# Design review: a minibinder against the chi subunit of DNA polymerase III

The starting design was a helical minibinder of 78 residues, set against a largely loop-built surface of the chi subunit of DNA polymerase III. All structures and outcomes here were computed, not measured.

Target sequence: MTKISFYLFETSQERQVESACRLCRKLVKQQQKLWWFCPDLELQKQLDERLWTFDRESFITHGIDQPHAFVCISSHLPTSKEWIVFNFNNQALEQMSEFSHIIEIIENTESAKQIGREKFKLYRRLGVEPRTFKL

Starting binder sequence: MSREEIERIIRAIIQAGVQLGMTAQEIADLVMEVFKELAEEDEDEDERDERLIAAKEILRRLESKDGLYAILEALQQQ

Predicted complex (target, then binder):
Amino acid sequence: MTKISFYLFETSQERQVESACRLCRKLVKQQQKLWWFCPDLELQKQLDERLWTFDRESFITHGIDQPHAFVCISSHLPTSKEWIVFNFNNQALEQMSEFSHIIEIIENTESAKQIGREKFKLYRRLGVEPRTFKL
Amino acid sequence: MSREEIERIIRAIIQAGVQLGMTAQEIADLVMEVFKELAEEDEDEDERDERLIAAKEILRRLESKDGLYAILEALQQQ
Repeated sequence: MTKISFYLFETSQERQVESACRLCRKLVKQQQKLWWFCPDLELQKQLDERLWTFDRESFITHGIDQPHAFVCISSHLPTSKEWIVFNFNNQALEQMSEFSHIIEIIENTESAKQIGREKFKLYRRLGVEPRTFKL
Repeated sequence: MSREEIERIIRAIIQAGVQLGMTAQEIADLVMEVFKELAEEDEDEDERDERLIAAKEILRRLESKDGLYAILEALQQQ
């Protein structure tokens, strides 16, 4: 059964990119390989650059379309279930059964929350109750 | 410490880590730990930060195209 995790901000106005980097560091320290699904090419560049700069004292191996890295950023979905998938697209992943774990990070803005609610409803319609976590 | 000296240390860590069966991320973590803890006599925090930044830049260069992943992939073919 696919695990779906929604990360919500309670009071913070932190951007999705920043929260993704912090969560990523935690998961990579646990030896988890992450696939960052991101069809928006400008956002891909931002993610790639921010992973490099967000923490002076760490180095997270990553790259665009680099599946040997611990964080692979791509406009395509992975073909293996070993990846935790971060969904940077504005639509839920209808192919969710192809993955073991999907992570959604929802910014504390009304537009992001609306998109998040639609994603949450789709996952429930597909038969999975997402878990929510507060950032 | 010169950038050439930093690079030689990084390459030695990569080679040793590969021989010990470490993952790319474990090797990267070790490089960062080595240069974070490295102390030269009478250096200040700015000098230590500059060395850490230089090490990180070199590690990124080695990691991207010709570095860590290419070495790991080649050894997996043996």

Binder helices 2 and 3 lay against the target loop running from Asp55 to Thr61, and helix 3 also reached target Asp48 and Trp52. Helix 4 met target His68 and Ala69. Each candidate carried one binder mutation and was compared with the current lead, initially the starting design.

## 1. Ala55Gly

Ala55, in binder helix 3, had no consistent contact with the target. The predicted verdict on glycine was a loss of affinity. The candidate had no reliable binding pose and was dropped. Glycine favors a helix much less than alanine does, so it may have loosened one that carried several interface residues.

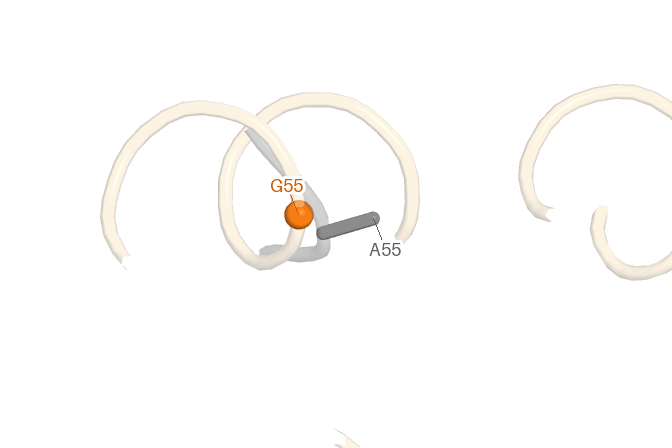
Ala55Gly, with no target residue near enough to draw; close-ups show the old side chain in gray, the new one in orange and target residues in blue. Here and below, any dashes link polar atoms that lie close in one sampled model; the text follows the consensus of the predictions, so the two can differ.

## 2. Gln76Ala

Gln76, near the end of binder helix 4, made no lasting target contact. The alanine variant was predicted to bind about as well as the current lead, which stayed in place. Alanine made no regular contact either, and probably preserved the helix.

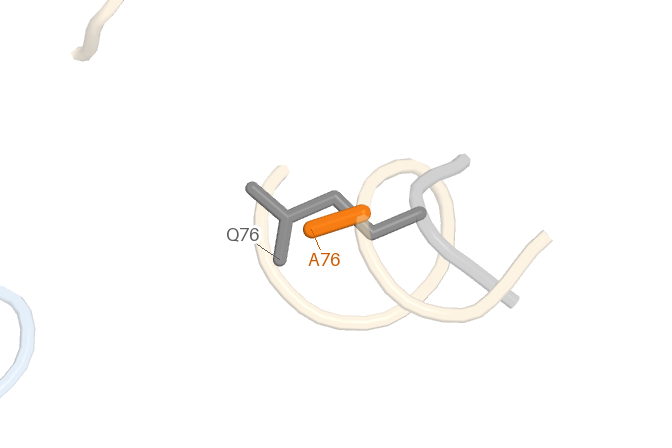
Gln76Ala, with no target residue close enough to appear.

## 3. Leu59Tyr

Leu59, in binder helix 3, packed against target Phe59. For tyrosine, the predicted outcome was a large loss of affinity. No dependable pose emerged, and the mutation was discarded. A rigid ring with a polar tip may not have fitted the space that leucine filled.

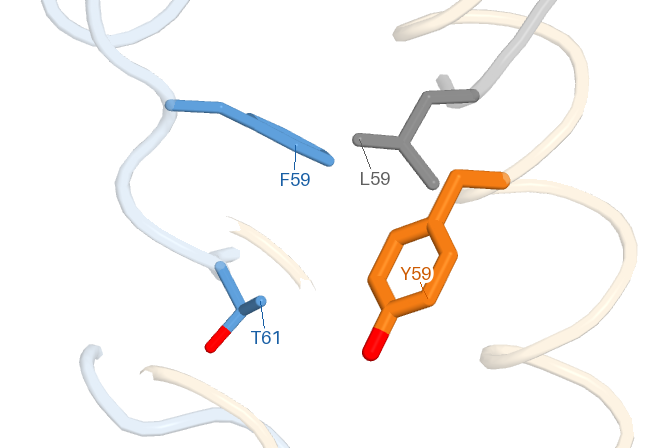
Leu59Tyr beside target Phe59 and Thr61.

## 4. Met32Asp

Met32, in binder helix 2, lay along target Glu57, Ser58 and Phe59. Aspartate was judged a large loss in predicted binding. Its placement on the target was uncertain, and it was rejected. The short side chain probably gave up methionine's reach while bringing a negative charge near target Glu57.

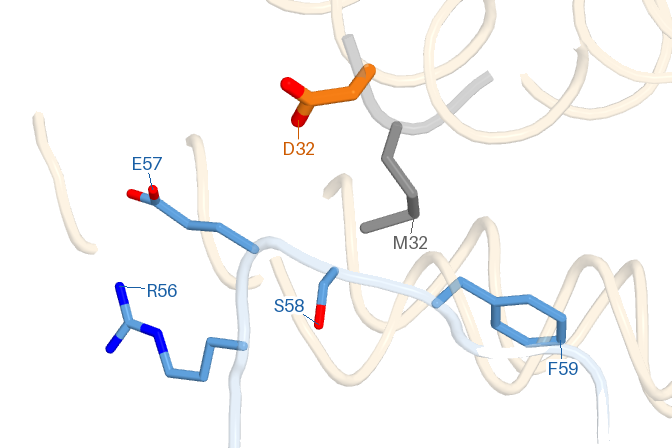
Met32Asp, overlaid on the earlier design's pose, with target Arg56, Glu57, Ser58 and Phe59.

## 5. Lys36His

Lys36, a turn further along binder helix 2, rested against target Glu57. The histidine variant was a weaker predicted binder than the current lead. It lacked a convincing pose and was not kept. Shorter and mostly uncharged, histidine was probably a poorer neighbor for the glutamate.

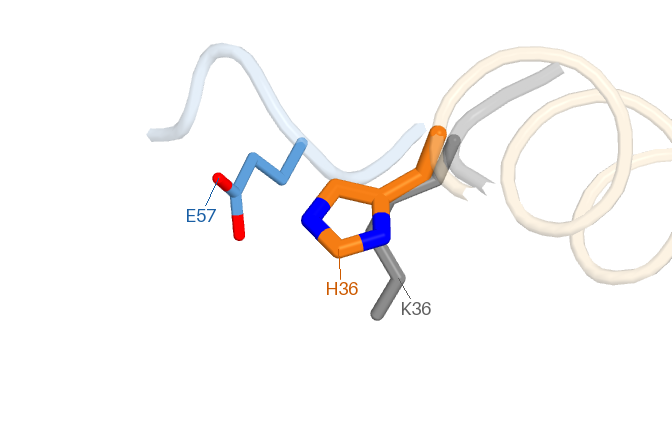
Lys36His next to target Glu57.

## 6. Gln25Met

Gln25, in binder helix 2, hydrogen-bonded to the backbone of target Phe59 and Thr61 and to the Thr61 side chain, and packed against target Val28 and Phe70. With methionine, the predicted result was a steep drop in affinity. The candidate found no trustworthy pose and was set aside. Methionine is similar in length but lacks the amide, which suggested that those hydrogen bonds mattered.

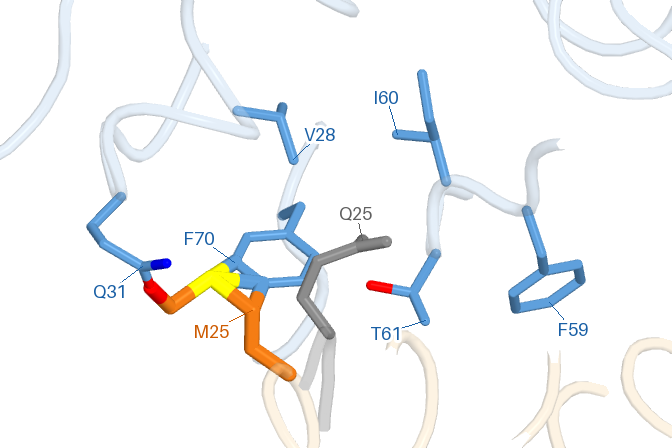
Gln25Met among target Val28, Gln31, Phe59, Ile60, Thr61 and Phe70.

## 7. Arg60Gln

Arg60, in binder helix 3, formed a salt bridge with target Asp48 and leaned on target Trp52 and Phe59. The predicted verdict on glutamine was a loss. The pose became unreliable, and arginine was retained. A shorter, neutral side chain could not form the salt bridge and probably covered less of the aromatic rings.

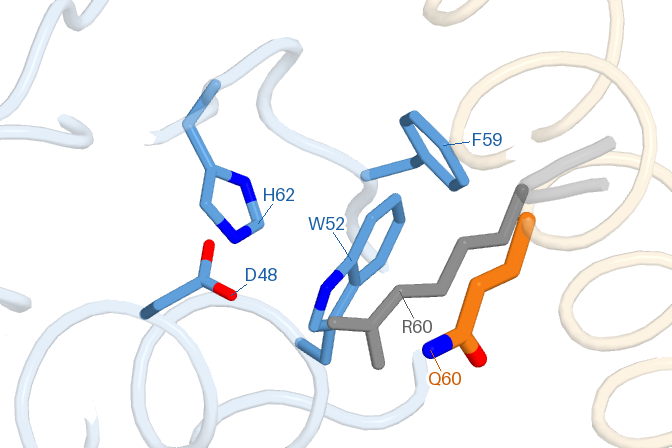
Arg60Gln with target Asp48, Trp52, Phe59 and His62.

## 8. Gln25Pro

This candidate returned to binder Gln25, the hydrogen-bonding partner of target Phe59 and Thr61. The proline variant was predicted to bind far more weakly than the current lead. It could not be placed with confidence and was discarded. Like methionine, proline has no side-chain amide, and it may also have distorted helix 2.

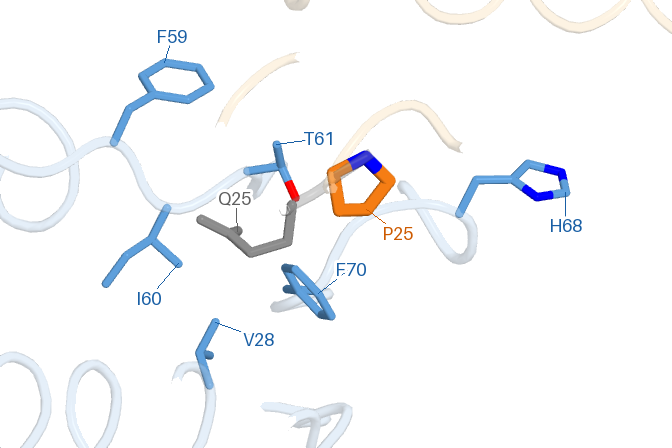
Gln25Pro near target Val28, Phe59, Ile60, Thr61, His68 and Phe70.

## 9. Met32Lys

Binder Met32, which ran along target Glu57, Ser58 and Phe59, was changed to lysine. The predicted outcome was a large loss of affinity. With no credible pose, the candidate was dropped and left no contacts to explain the result. Length and a positive charge near target Glu57 were apparently not sufficient.

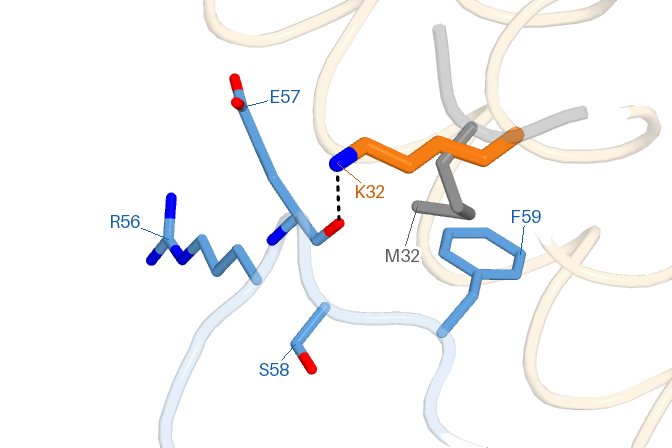
Met32Lys alongside target Arg56, Glu57, Ser58 and Phe59.

## 10. Gln25Tyr

Tyrosine was placed at binder Gln25, whose side chain reached the target backbone between Val28 and Phe70. The verdict was a heavy loss in predicted binding. No firm pose was found, and glutamine stayed. Tyrosine can hydrogen-bond, but one hydroxyl on a bulky ring probably could not replace an amide that donates and accepts through separate atoms.

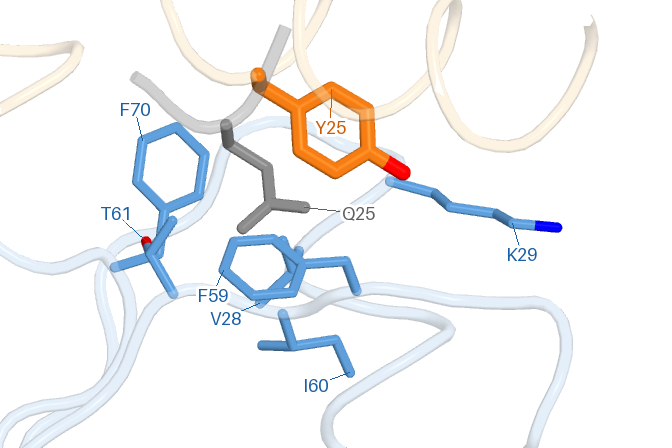
Gln25Tyr with target Val28, Lys29, Phe59, Ile60, Thr61 and Phe70.

## 11. Asp29Leu

Asp29, in binder helix 2, only grazed target Phe59. The leucine variant was a much weaker predicted binder than the current lead. Its pose was doubtful, and it was rejected. So faint an original contact did not explain the size of the loss.

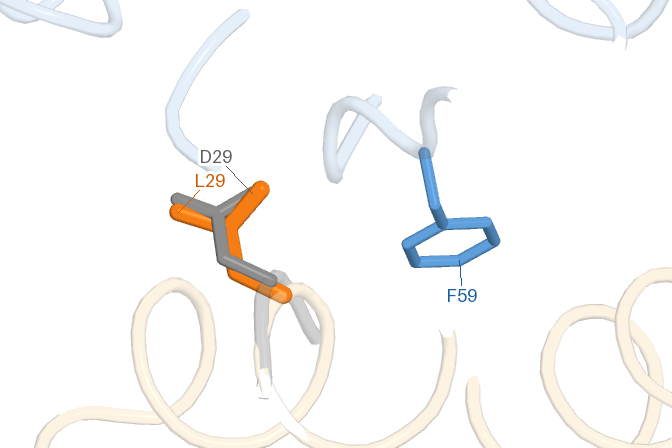
Asp29Leu near target Phe59.

## 12. Glu63Ile

Glu63, in binder helix 3, packed against target Phe59. For isoleucine, the predicted outcome was a gain of affinity, and the candidate became the current lead. Ile63 touched both Phe59 and Thr61 of the target. Binder Gln25 added packing against target Thr61, while binder Thr23 left target Phe70. A nonpolar side chain probably suited this aromatic patch better than a carboxylate, which is costly to shield from water.

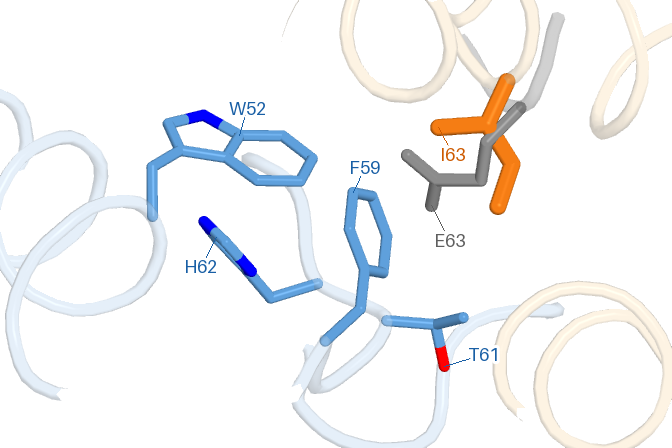
Glu63Ile facing target Trp52, Phe59, Thr61 and His62.

## 13. Met32Arg

In the lead carrying Ile63, binder Met32 still lay against target Glu57, Ser58 and Phe59. The predicted verdict on arginine was a large gain, making this candidate the current lead.

Arg32 formed a salt bridge with target Glu57, hydrogen-bonded to that residue's backbone and kept the packing on target Phe59. Binder Leu52 gained contact with target Phe59, and binder Lys56 added packing on target Trp52 and a hydrogen bond to the backbone of target Arg56. Binder Ala28 and Ile63 lost contact with target Phe59, as did binder Gln25 with target Val28.

Arginine's broad guanidinium group can engage a carboxylate and a backbone carbonyl together, which may be why it outperformed lysine. However, lysine had been tried without Ile63, so the comparison was imperfect.

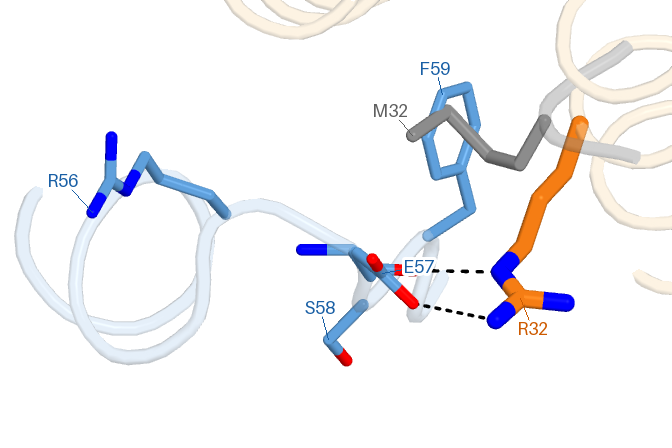
Met32Arg against target Arg56, Glu57, Ser58 and Phe59.

## 14. Thr23Asn

Thr23, in the binder loop before helix 2, no longer had a regular target contact. The asparagine variant was essentially no different from the current lead in predicted binding, and was not adopted. Asn23 touched target Phe70 and binder Gln25 regained target Val28, while binder Ile53 lost target Arg56. These peripheral changes may have been minor or may have offset one another.

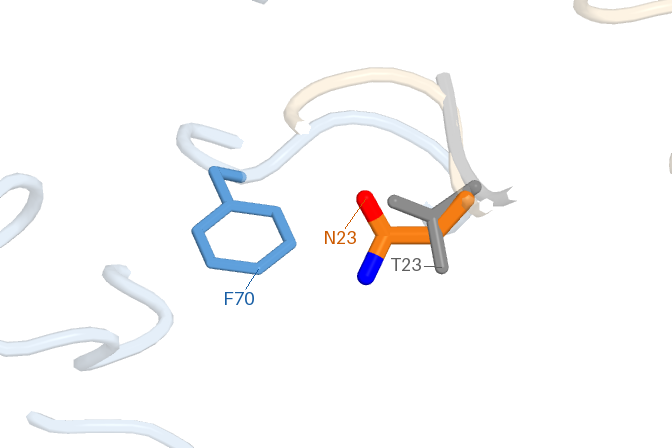
Thr23Asn beside target Phe70.

## 15. Tyr69Pro

In the current lead, Tyr69 of binder helix 4 hydrogen-bonded to the backbone of target His62 and packed against target His62, Gln66, His68 and Ala69. With proline, the predicted result was a large loss of affinity, so tyrosine was kept.

Pro69 made no sustained target contact. Binder Leu72 and Glu73 lost interactions with target His68, and binder Ile53 left target Arg56. New contacts from binder Arg48 and Asp49 to target Glu57 and Arg56, respectively, did not compensate. Losing the ring and disturbing the helix probably both contributed.

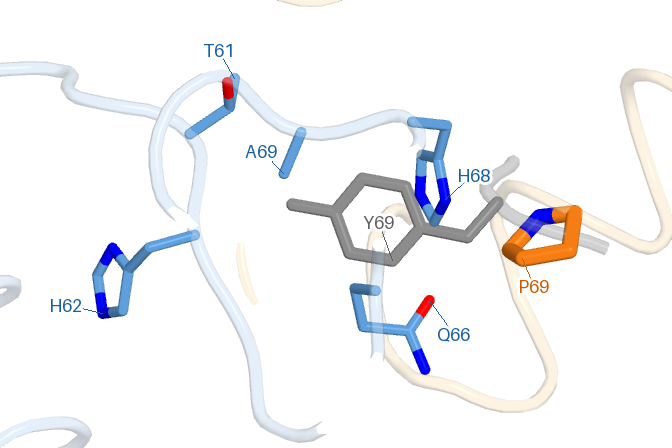
Tyr69Pro with target Thr61, His62, Gln66, His68 and Ala69.

## 16. Leu52Tyr

Leu52, in binder helix 3, sat against target Glu57 and Phe59. Tyrosine was judged a large loss in predicted binding and was discarded. Tyr52 kept the contact with target Glu57 but not Phe59. Packing on target Arg56 passed from binder Ile53 to Asp49, and binder Tyr69 and Glu73 lost interactions with target His62 and His68, respectively. The larger ring may have shifted the binder enough to disturb distant contacts.

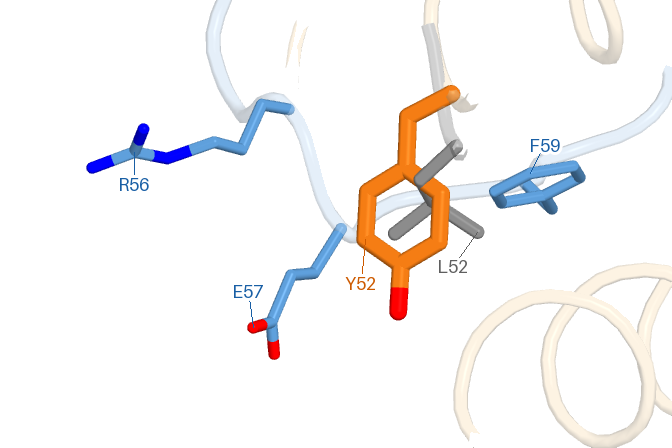
Leu52Tyr near target Arg56, Glu57 and Phe59.

## 17. Ala24Glu

Ala24, at the start of binder helix 2, lightly brushed target Thr61 and His68. The glutamate variant was predicted to bind far more weakly than the current lead and was not kept. Glu24 packed on target Thr61 and binder Gln25 regained target Val28, but binder Tyr69 lost its hold on target His62 and Gln66. The longer, charged side chain probably crowded the region that the tyrosine needed.

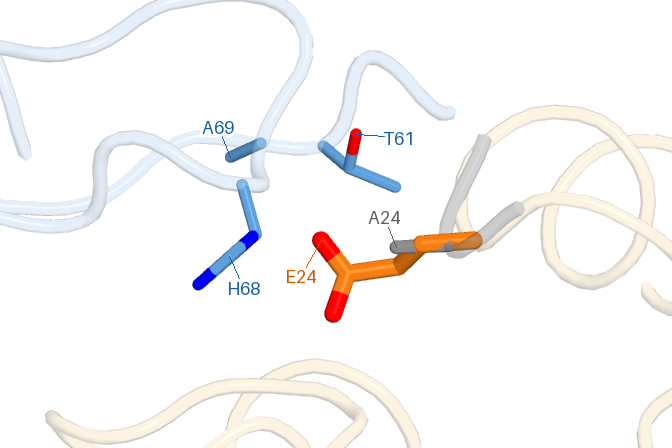
Ala24Glu next to target Thr61, His68 and Ala69.

## 18. Arg32Ile

Binder Arg32 held target Glu57 by a salt bridge and a hydrogen bond to its backbone, and packed on target Phe59. For isoleucine, the predicted outcome was a large loss of affinity, and arginine stayed.

Ile32 packed on target Glu57, Ser58 and Phe59, much as methionine had. Helix 2 recovered earlier contacts through binder Gln25, Ala28 and Lys36, but binder Gln25, Leu52 and Ile53 lost packing on target Thr61, Phe59 and Arg56, respectively. Nonpolar contact apparently could not replace arginine's polar bonds.

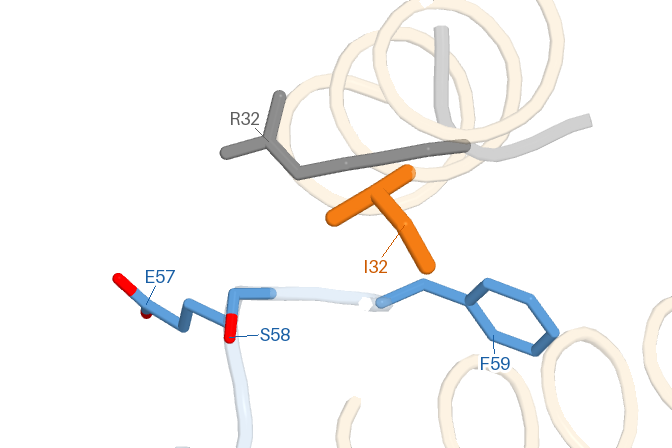
Arg32Ile alongside target Glu57, Ser58 and Phe59.

## The final design

The best design carried Glu63Ile and Met32Arg. It was predicted to bind far better than the starting design, with a confidently modelled interface.

Final binder sequence: MSREEIERIIRAIIQAGVQLGMTAQEIADLVREVFKELAEEDEDEDERDERLIAAKEILRRLISKDGLYAILEALQQQ

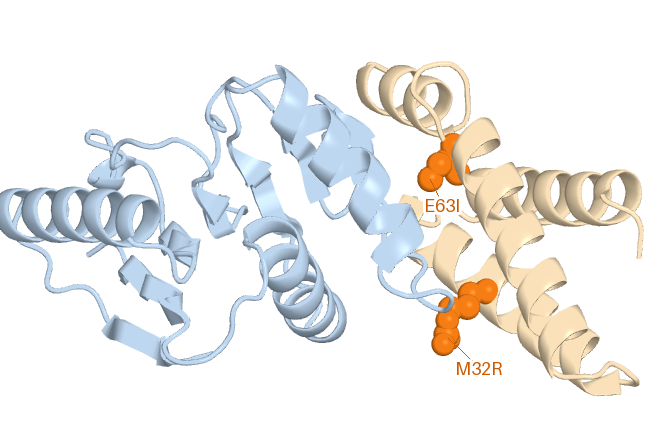
The final complex, with the target in pale blue, the binder in pale orange and the side chains that differ from the start as orange spheres.

## What this target wants from a binder

The predictions favored polar anchors on the target's Asp55–Thr61 loop: glutamine at binder position 25 for the backbone around target Thr61, and arginine at position 32 for target Glu57. No alternative tried at either position did as well. Binder Lys56 also bonded extensively to the target backbone, although it was never mutated.

Around target Trp52, Phe59 and Thr61, the predictions favored moderately sized aliphatic side chains: leucine at binder positions 52 and 59 and isoleucine at 63. Tyrosine fared poorly at both leucine sites. Further out, they favored binder Arg60, paired with target Asp48 and Glu49, and binder Tyr69, lying across target His62, Gln66, His68 and Ala69.

The predictions argued against proline or glycine at the helical positions tested, glutamate at binder position 24, leucine at 29 and histidine at 36. Binder positions 23 and 76 each tolerated the one substitution tried, but Gln76 contacted target His68 in the final design, so its earlier tolerance may not carry over.